# Mutating a nanobody against a Flavobacteriaceae copper-binding protein

Target, a copper-binding protein from Flavobacteriaceae: MKAYIYGIMLMVLTLSCQVEPHKINYGHEACSYCKMTIVDSKYASQLVASTGKAYNFDAIECMINFKKENPDKNFSLFLVSDYDNPGKLIDASGANYLISDEISSPMGANLAAFTTKQEAEKTKNLFGGTIYEWEDVTQEVRN

Starting nanobody, numbered sequentially along its chain: QVQLQESGGGLVQPGGSLRLSCAASGTTIKRRALGWYRQAPGKERELVASIDTSDRTEYAESVEGRFTISRDNVKNTLYLQMNSLKPEDTAMYYCRDWRDLSWGQGTQVTVSS

This is the structural model for those sequences.
Amino acid sequence: MKAYIYGIMLMVLTLSCQVEPHKINYGHEACSYCKMTIVDSKYASQLVASTGKAYNFDAIECMINFKKENPDKNFSLFLVSDYDNPGKLIDASGANYLISDEISSPMGANLAAFTTKQEAEKTKNLFGGTIYEWEDVTQEVRN
Amino acid sequence: QVQLQESGGGLVQPGGSLRLSCAASGTTIKRRALGWYRQAPGKERELVASIDTSDRTEYAESVEGRFTISRDNVKNTLYLQMNSLKPEDTAMYYCRDWRDLSWGQGTQVTVSS
């Protein structure tokens, strides 16, 4: 009887370590980097710290620069909005990125994210530009 | 490298006006997010005005209604029009591209009788 109680308590402790995406309150919430109001859900992004604290951004470039300026902060989730499904936050490391002069992201990197490469290619065919994976796109947003 | 050079500061009486300029070289400011910051002696640098890639503007509460940020894409220059100046507006003023991590020398604004 006591042994399965300890097993249940251990399971509860492991569940409490989960970090989840947070809802972004568009029109009412400031970007954690540039401090402008987050209004366009096509470009929003989020970092969630291991403590569960969320940092919201009006652009993917703001999230990238925030991380660069806060190297001592540890983040469990890196999330970007899917350009084709505005406000749907997807994992940044698995997303497909387009930089195009026809993309007017709020802070000027001309940067959008897509769930699939097919979606990114479709938009590239319309707008031009270059498609990147996460690792390469973070180098393109340089100071 | 993007280069931003502030100018237009000076000594002005309370209630006066100044227009600060931020001339850019090495890149266009068209569809760029830019901001004006100020730093008074002994205080932290604070954002006073910002403009995003769609020309949406936001202002610090302390300057709203008095200051206007704008850009001239032909001259490649960002402006801060400062009206109804108060002694508490005395500070070194800086412009910044939001993608940059460096700061320029700034331009001093002093509001004093």

All structures and outcomes here are computed predictions, not measurements.

## Leu101Arg

Q: Is predicted binding increased, decreased or unchanged by the binder mutation Leu101Arg?

A: Greatly decreased. In the binder's CDR3 loop, Leu101 only grazes target Tyr33 and Glu69. The mutant has no reliable modelled placement, so contacts cannot explain the loss.

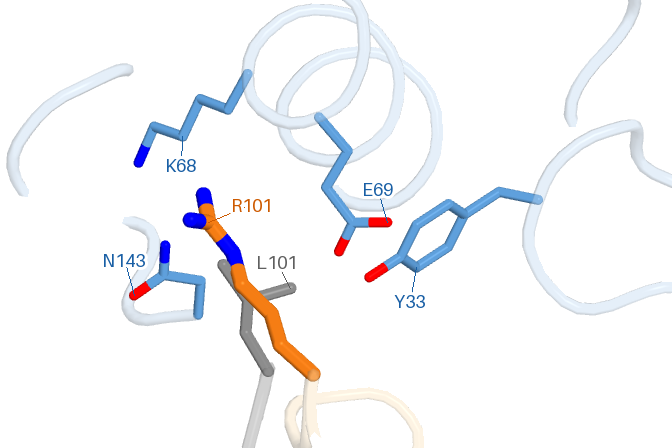
Leu101Arg, with the old side chain gray, the new one orange, and target Tyr33, Lys68, Glu69 and Asn143 blue. Each close-up shows one of several predicted models, with close polar atoms joined by dashes; a bond that most other predictions lack is treated as absent in the text.

## Arg31Glu and Arg96Lys

Q: Would Arg31Glu with Arg96Lys hurt the binder's predicted grip?

A: Yes, severely. Binder Arg31 in CDR1 hydrogen-bonds to target Ser104, and Arg96 in CDR3 forms a salt bridge with target Glu69. With one charge reversed and the other on a shorter side chain, no dependable complex emerges. Either mutation could be responsible.

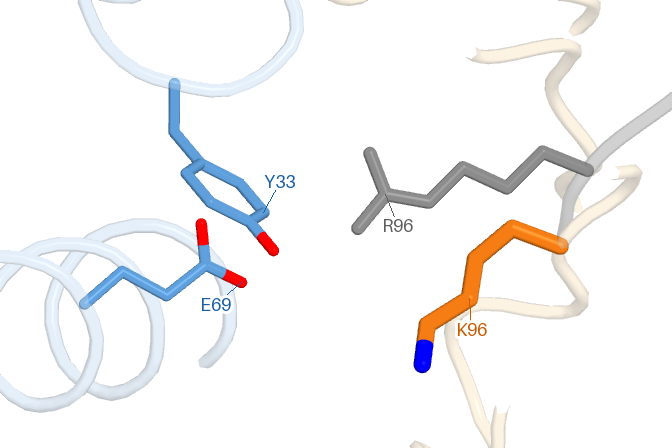
Arg96Lys beside target Tyr33 and Glu69.

## Arg31Lys and Arg99Leu

Q: True or false: Arg31Lys with Arg99Leu strengthens predicted binding.

A: True, it improves greatly, and this mutant becomes the running best. Binder Lys31 gives up the bond to target Ser104 and just brushes Asp101 and Gly108. In CDR3, Leu99 keeps arginine's contact with target Ala109 and adds Glu61, while binder Val2 and Arg32 gain contacts with target Asn143. A compact nonpolar side chain may fit position 99 better, but neither mutation is tested alone.

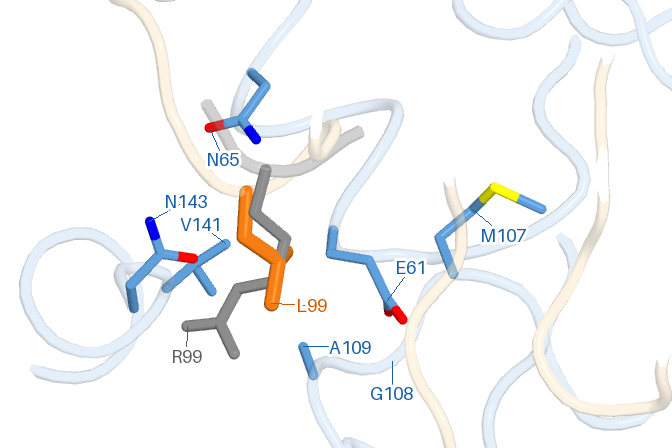
Arg99Leu among target Glu61, Asn65, Gly108 and Ala109.

## Ser50Arg

Q: True or false: Ser50Arg makes the nanobody a weaker predicted binder.

A: True, much weaker. Ser50 in CDR2 rests against target Met36. Arginine keeps that contact and adds packing and a backbone hydrogen bond with target Lys35, but binder Leu47 loses Lys35, and binder Val2 and Arg32 lose target Asn143. A bulky cation beside a lysine may disturb the fit.

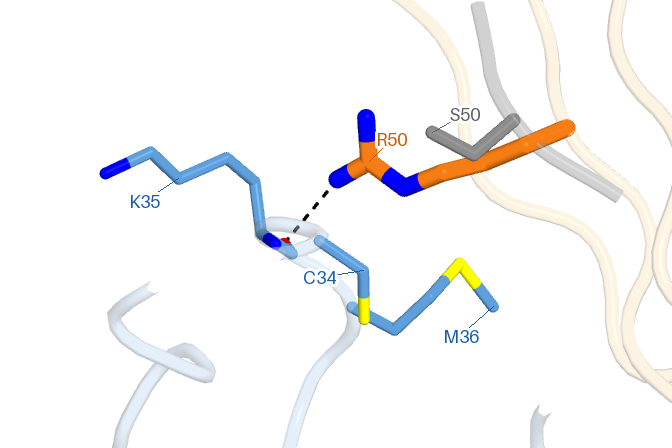
Ser50Arg beside target Cys34, Lys35 and Met36.

## Arg32Ile and Leu99Val

Q: My colleague expects Arg32Ile with Leu99Val to bind more poorly than the running best. Do the predictions agree?

A: Yes, by a wide margin. In CDR1, Ile32 trades a hydrogen bond to target Asn143 for glancing contact with Met107 and Gly108. Binder Val99 lies against target Gly108 and Ala109 but misses Glu61, and CDR2 loses contacts too. Lost polarity and shorter reach could both contribute.

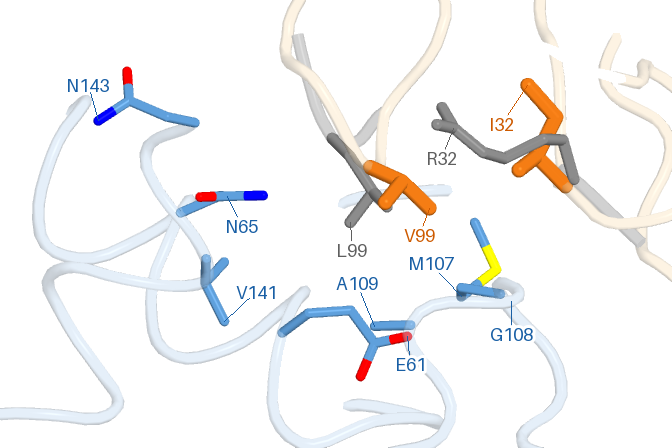
Leu99Val and Arg32Ile with target Glu61, Met107, Gly108, Ala109 and Asn143.

## Glu58Arg

Q: Does Glu58Arg leave predicted binding increased, decreased or unchanged?

A: Sharply decreased. Glu58 in CDR2 packs against target Met36 and Thr37, hydrogen-bonding to both the backbone and side chain of Thr37. The mutant cannot be placed with confidence, perhaps because arginine cannot accept hydrogen bonds as a carboxylate does.

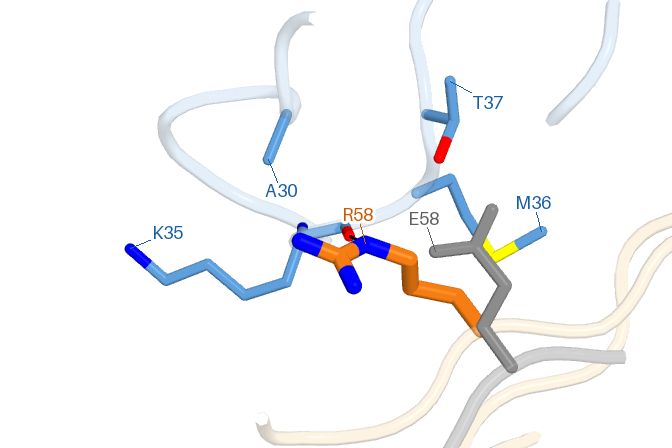
Glu58Arg near target Lys35, Met36 and Thr37.

## Ile51Phe and Arg96Ile

Q: Would Ile51Phe with Arg96Ile loosen the binder's hold?

A: No, predicted binding holds about steady, and the running best stays. Either residue at CDR2 position 51 only skims target Met36. Binder Ile96 loses the salt bridge to target Glu69, and other contacts fall away, while binder Leu99 gains target Gly108. The contacts do not explain why the losses cost so little.

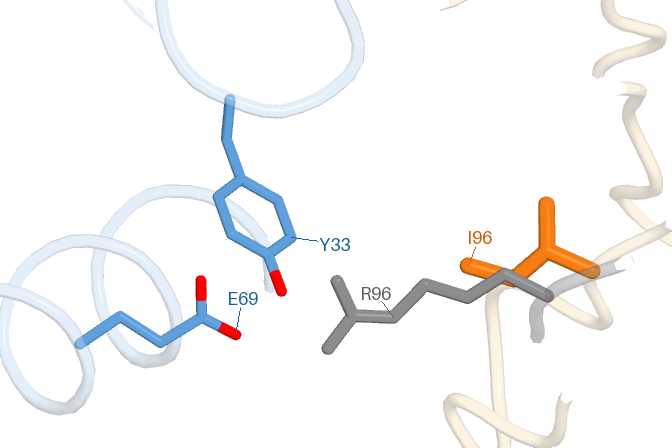
Arg96Ile with target Tyr33 and Glu69.

## Arg56Trp

Q: True or false: Arg56Trp strengthens binding to the target.

A: False; predicted binding gets far weaker. Arg56 in CDR2 hydrogen-bonds to the backbone of target Thr37 and leans on Val39. Tryptophan yields no convincing complex, suggesting that a rigid ring cannot replace this flexible hydrogen-bond donor.

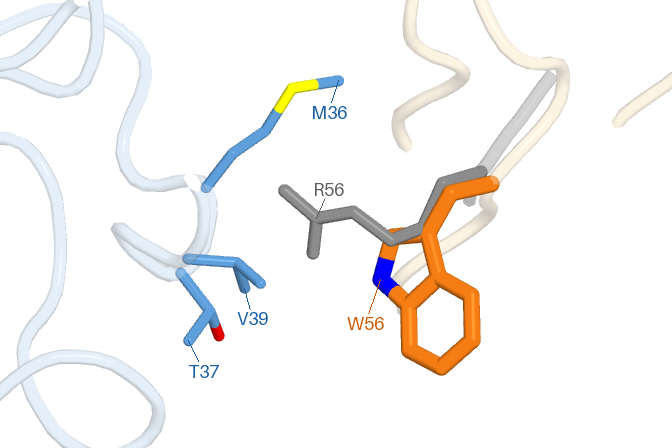
Arg56Trp beside target Met36, Thr37 and Val39.

## Leu101Arg on the Lys31, Leu99 background

Q: True or false: adding Leu101Arg to the running best weakens predicted binding.

A: False, it becomes stronger, and the mutation is carried forward. Binder Leu101 now lies against target Asn65, Lys68 and Glu69. Arginine keeps all three and adds a hydrogen bond to target Asn143, which binder Val2 and Arg32 release. The backbones of binder Trp98 and Leu99 gain bonds to target Tyr33 and Asn65, respectively.

The same mutation fares badly in the starting design, so the two earlier accepted mutations probably position CDR3 where arginine's reach is useful.

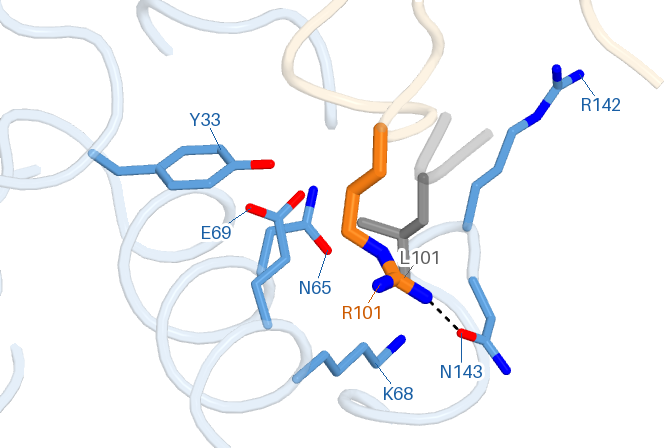
Leu101Arg among target Asn65, Lys68, Glu69 and Asn143.

## Thr53Asp and Trp98Ile

Q: Is Thr53Asp with Trp98Ile predicted to bind more poorly than the running best, as my colleague thinks?

A: Yes, far more poorly, with no trustworthy bound arrangement. Thr53 in CDR2 bonds to the backbone of target Ser105 and Pro106 and packs against Pro106 and Met107. Trp98 in CDR3 covers target Tyr33 and Cys34. Burying a charge or removing the aromatic ring could each be costly.

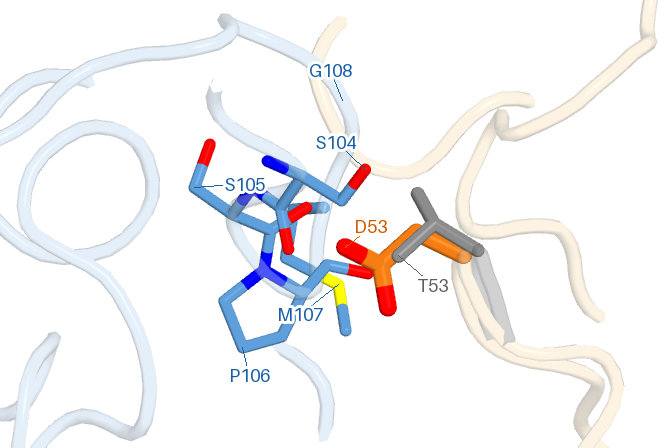
Thr53Asp, laid onto the earlier design's pose, beside target Ser105, Pro106 and Met107.

## Leu99Ile

Q: Classify predicted binding after Leu99Ile as increased, decreased or unchanged.

A: Decreased. Binder Ile99 retains leucine's contacts with target Glu61, Asn65, Gly108 and Ala109 and adds Met107. Binder Arg101 even gains a salt bridge to target Glu69, but binder Trp98 loses its backbone bond to target Tyr33. Branching close to the backbone may distort the loop.

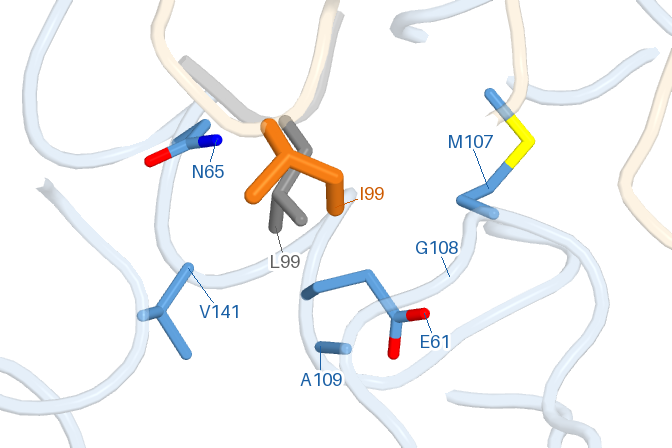
Leu99Ile among target Glu61, Met107, Gly108 and Ala109.

## Arg96Gln

Q: Would Arg96Gln hurt the binder's grip?

A: Yes, it is expected to weaken binding. Binder Arg96 bonds to target Tyr33 and pairs with Glu69, whereas glutamine makes no lasting contact. Binder Trp98 also loses its backbone bonds to the target. Arginine may help organize this loop, although the tolerated mutant containing Ile96 suggests its value depends on context.

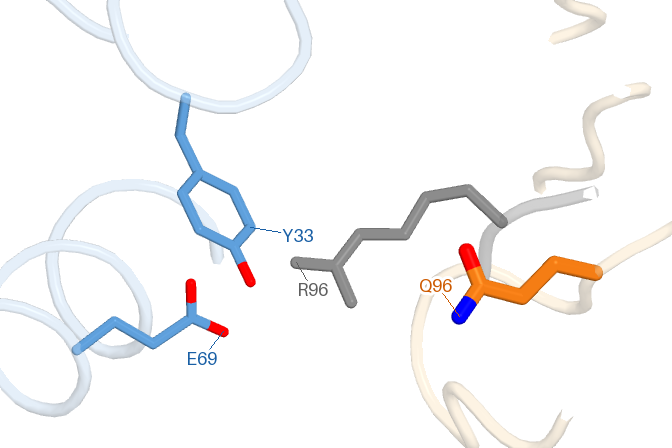
Arg96Gln near target Tyr33 and Glu69.

## Asp52Val and Glu58Asn

Q: True or false: Asp52Val with Glu58Asn tightens predicted binding.

A: False; it gets much weaker, and the binder's placement becomes uncertain. Both CDR2 acids contact target Met36, and binder Glu58 also bonds to target Thr37. Losing those bonds would fit the Glu58Arg result, but Asp52Val may share the blame.

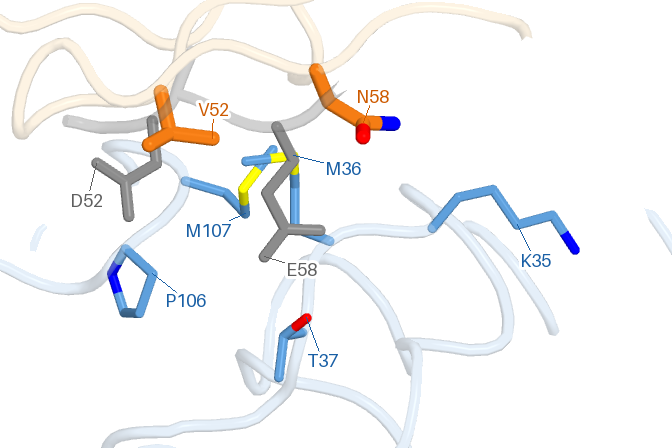
Glu58Asn and Asp52Val with target Met36, Thr37 and Met107.

## Arg101Val

Q: True or false: Arg101Val weakens modelled binding.

A: True, it becomes weaker. Of arginine's target partners Asn65, Lys68, Glu69 and Asn143, valine keeps only Glu69. Binder Leu99 also loses its backbone bond to target Asn65. Valine is probably too short to span this polar patch.

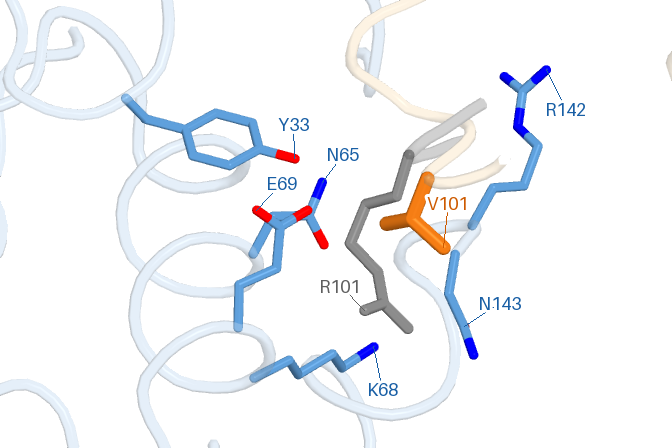
Arg101Val facing target Asn65, Lys68, Glu69 and Asn143.

## Ile51Gly and Leu99Ile

Q: A colleague suspects Ile51Gly with Leu99Ile binds less well than the running best. What is your view?

A: The prediction supports your colleague. Binder position 51 still hardly meets target Met36, while binder Ile99 exchanges target Glu61 for Met107. Leu99Ile alone is already unfavorable, so it may account for the decline; glycine's share is unclear.

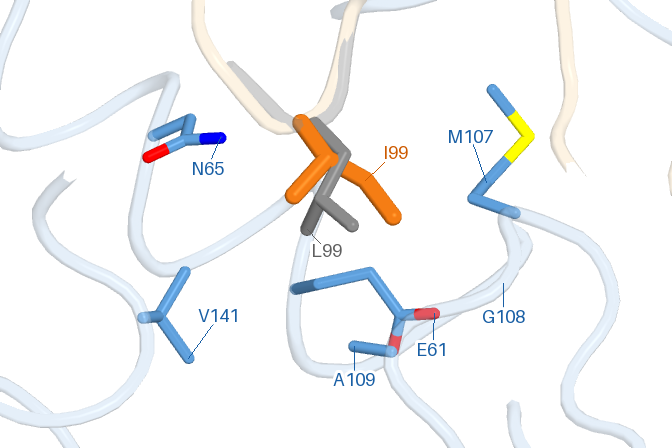
Leu99Ile with target Glu61, Asn65, Met107 and Ala109.

## Arg31Lys, Arg99Leu and Leu101Arg together

The best design overall carries these three mutations and is predicted to bind far better than the start, with moderate confidence in its modelled interface.

Final sequence: QVQLQESGGGLVQPGGSLRLSCAASGTTIKKRALGWYRQAPGKERELVASIDTSDRTEYAESVEGRFTISRDNVKNTLYLQMNSLKPEDTAMYYCRDWLDRSWGQGTQVTVSS

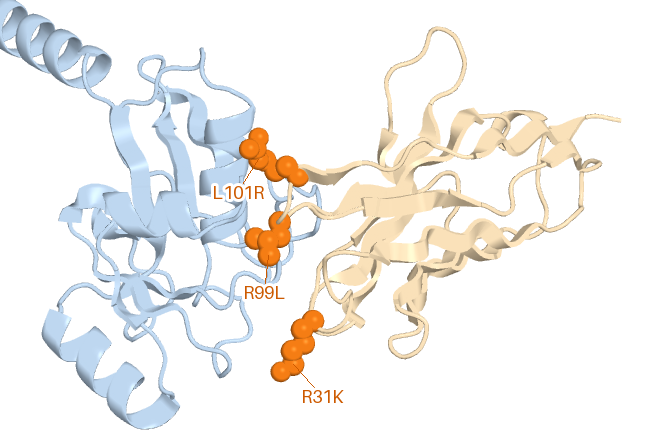
The final complex, with the target pale blue, the binder pale orange, and Arg31Lys, Arg99Leu and Leu101Arg as orange spheres.

In CDR2, the predictions favor hydrogen-bonding side chains matched to the target's loops: a carboxylate at binder position 58 and a flexible donor at 56 for target Thr37, and threonine at 53 for the backbone around target Pro106. Binder position 50 appears best kept small beside target Met36.

In CDR3, they favor keeping Arg96 opposite target Glu69 and aromatic Trp98 over target Tyr33 and Cys34. Binder Leu99, which arrives together with Lys31, spans target Glu61 and Ala109. Only with that pair in place does long, polar Arg101 help, reaching from the target's helix to its Asn143.

The predictions argue against arginine at binder positions 50 or 58, tryptophan at 56, β-branched residues at 99 and valine at 101. Extra contacts at one position are no sure gain when neighboring residues lose theirs.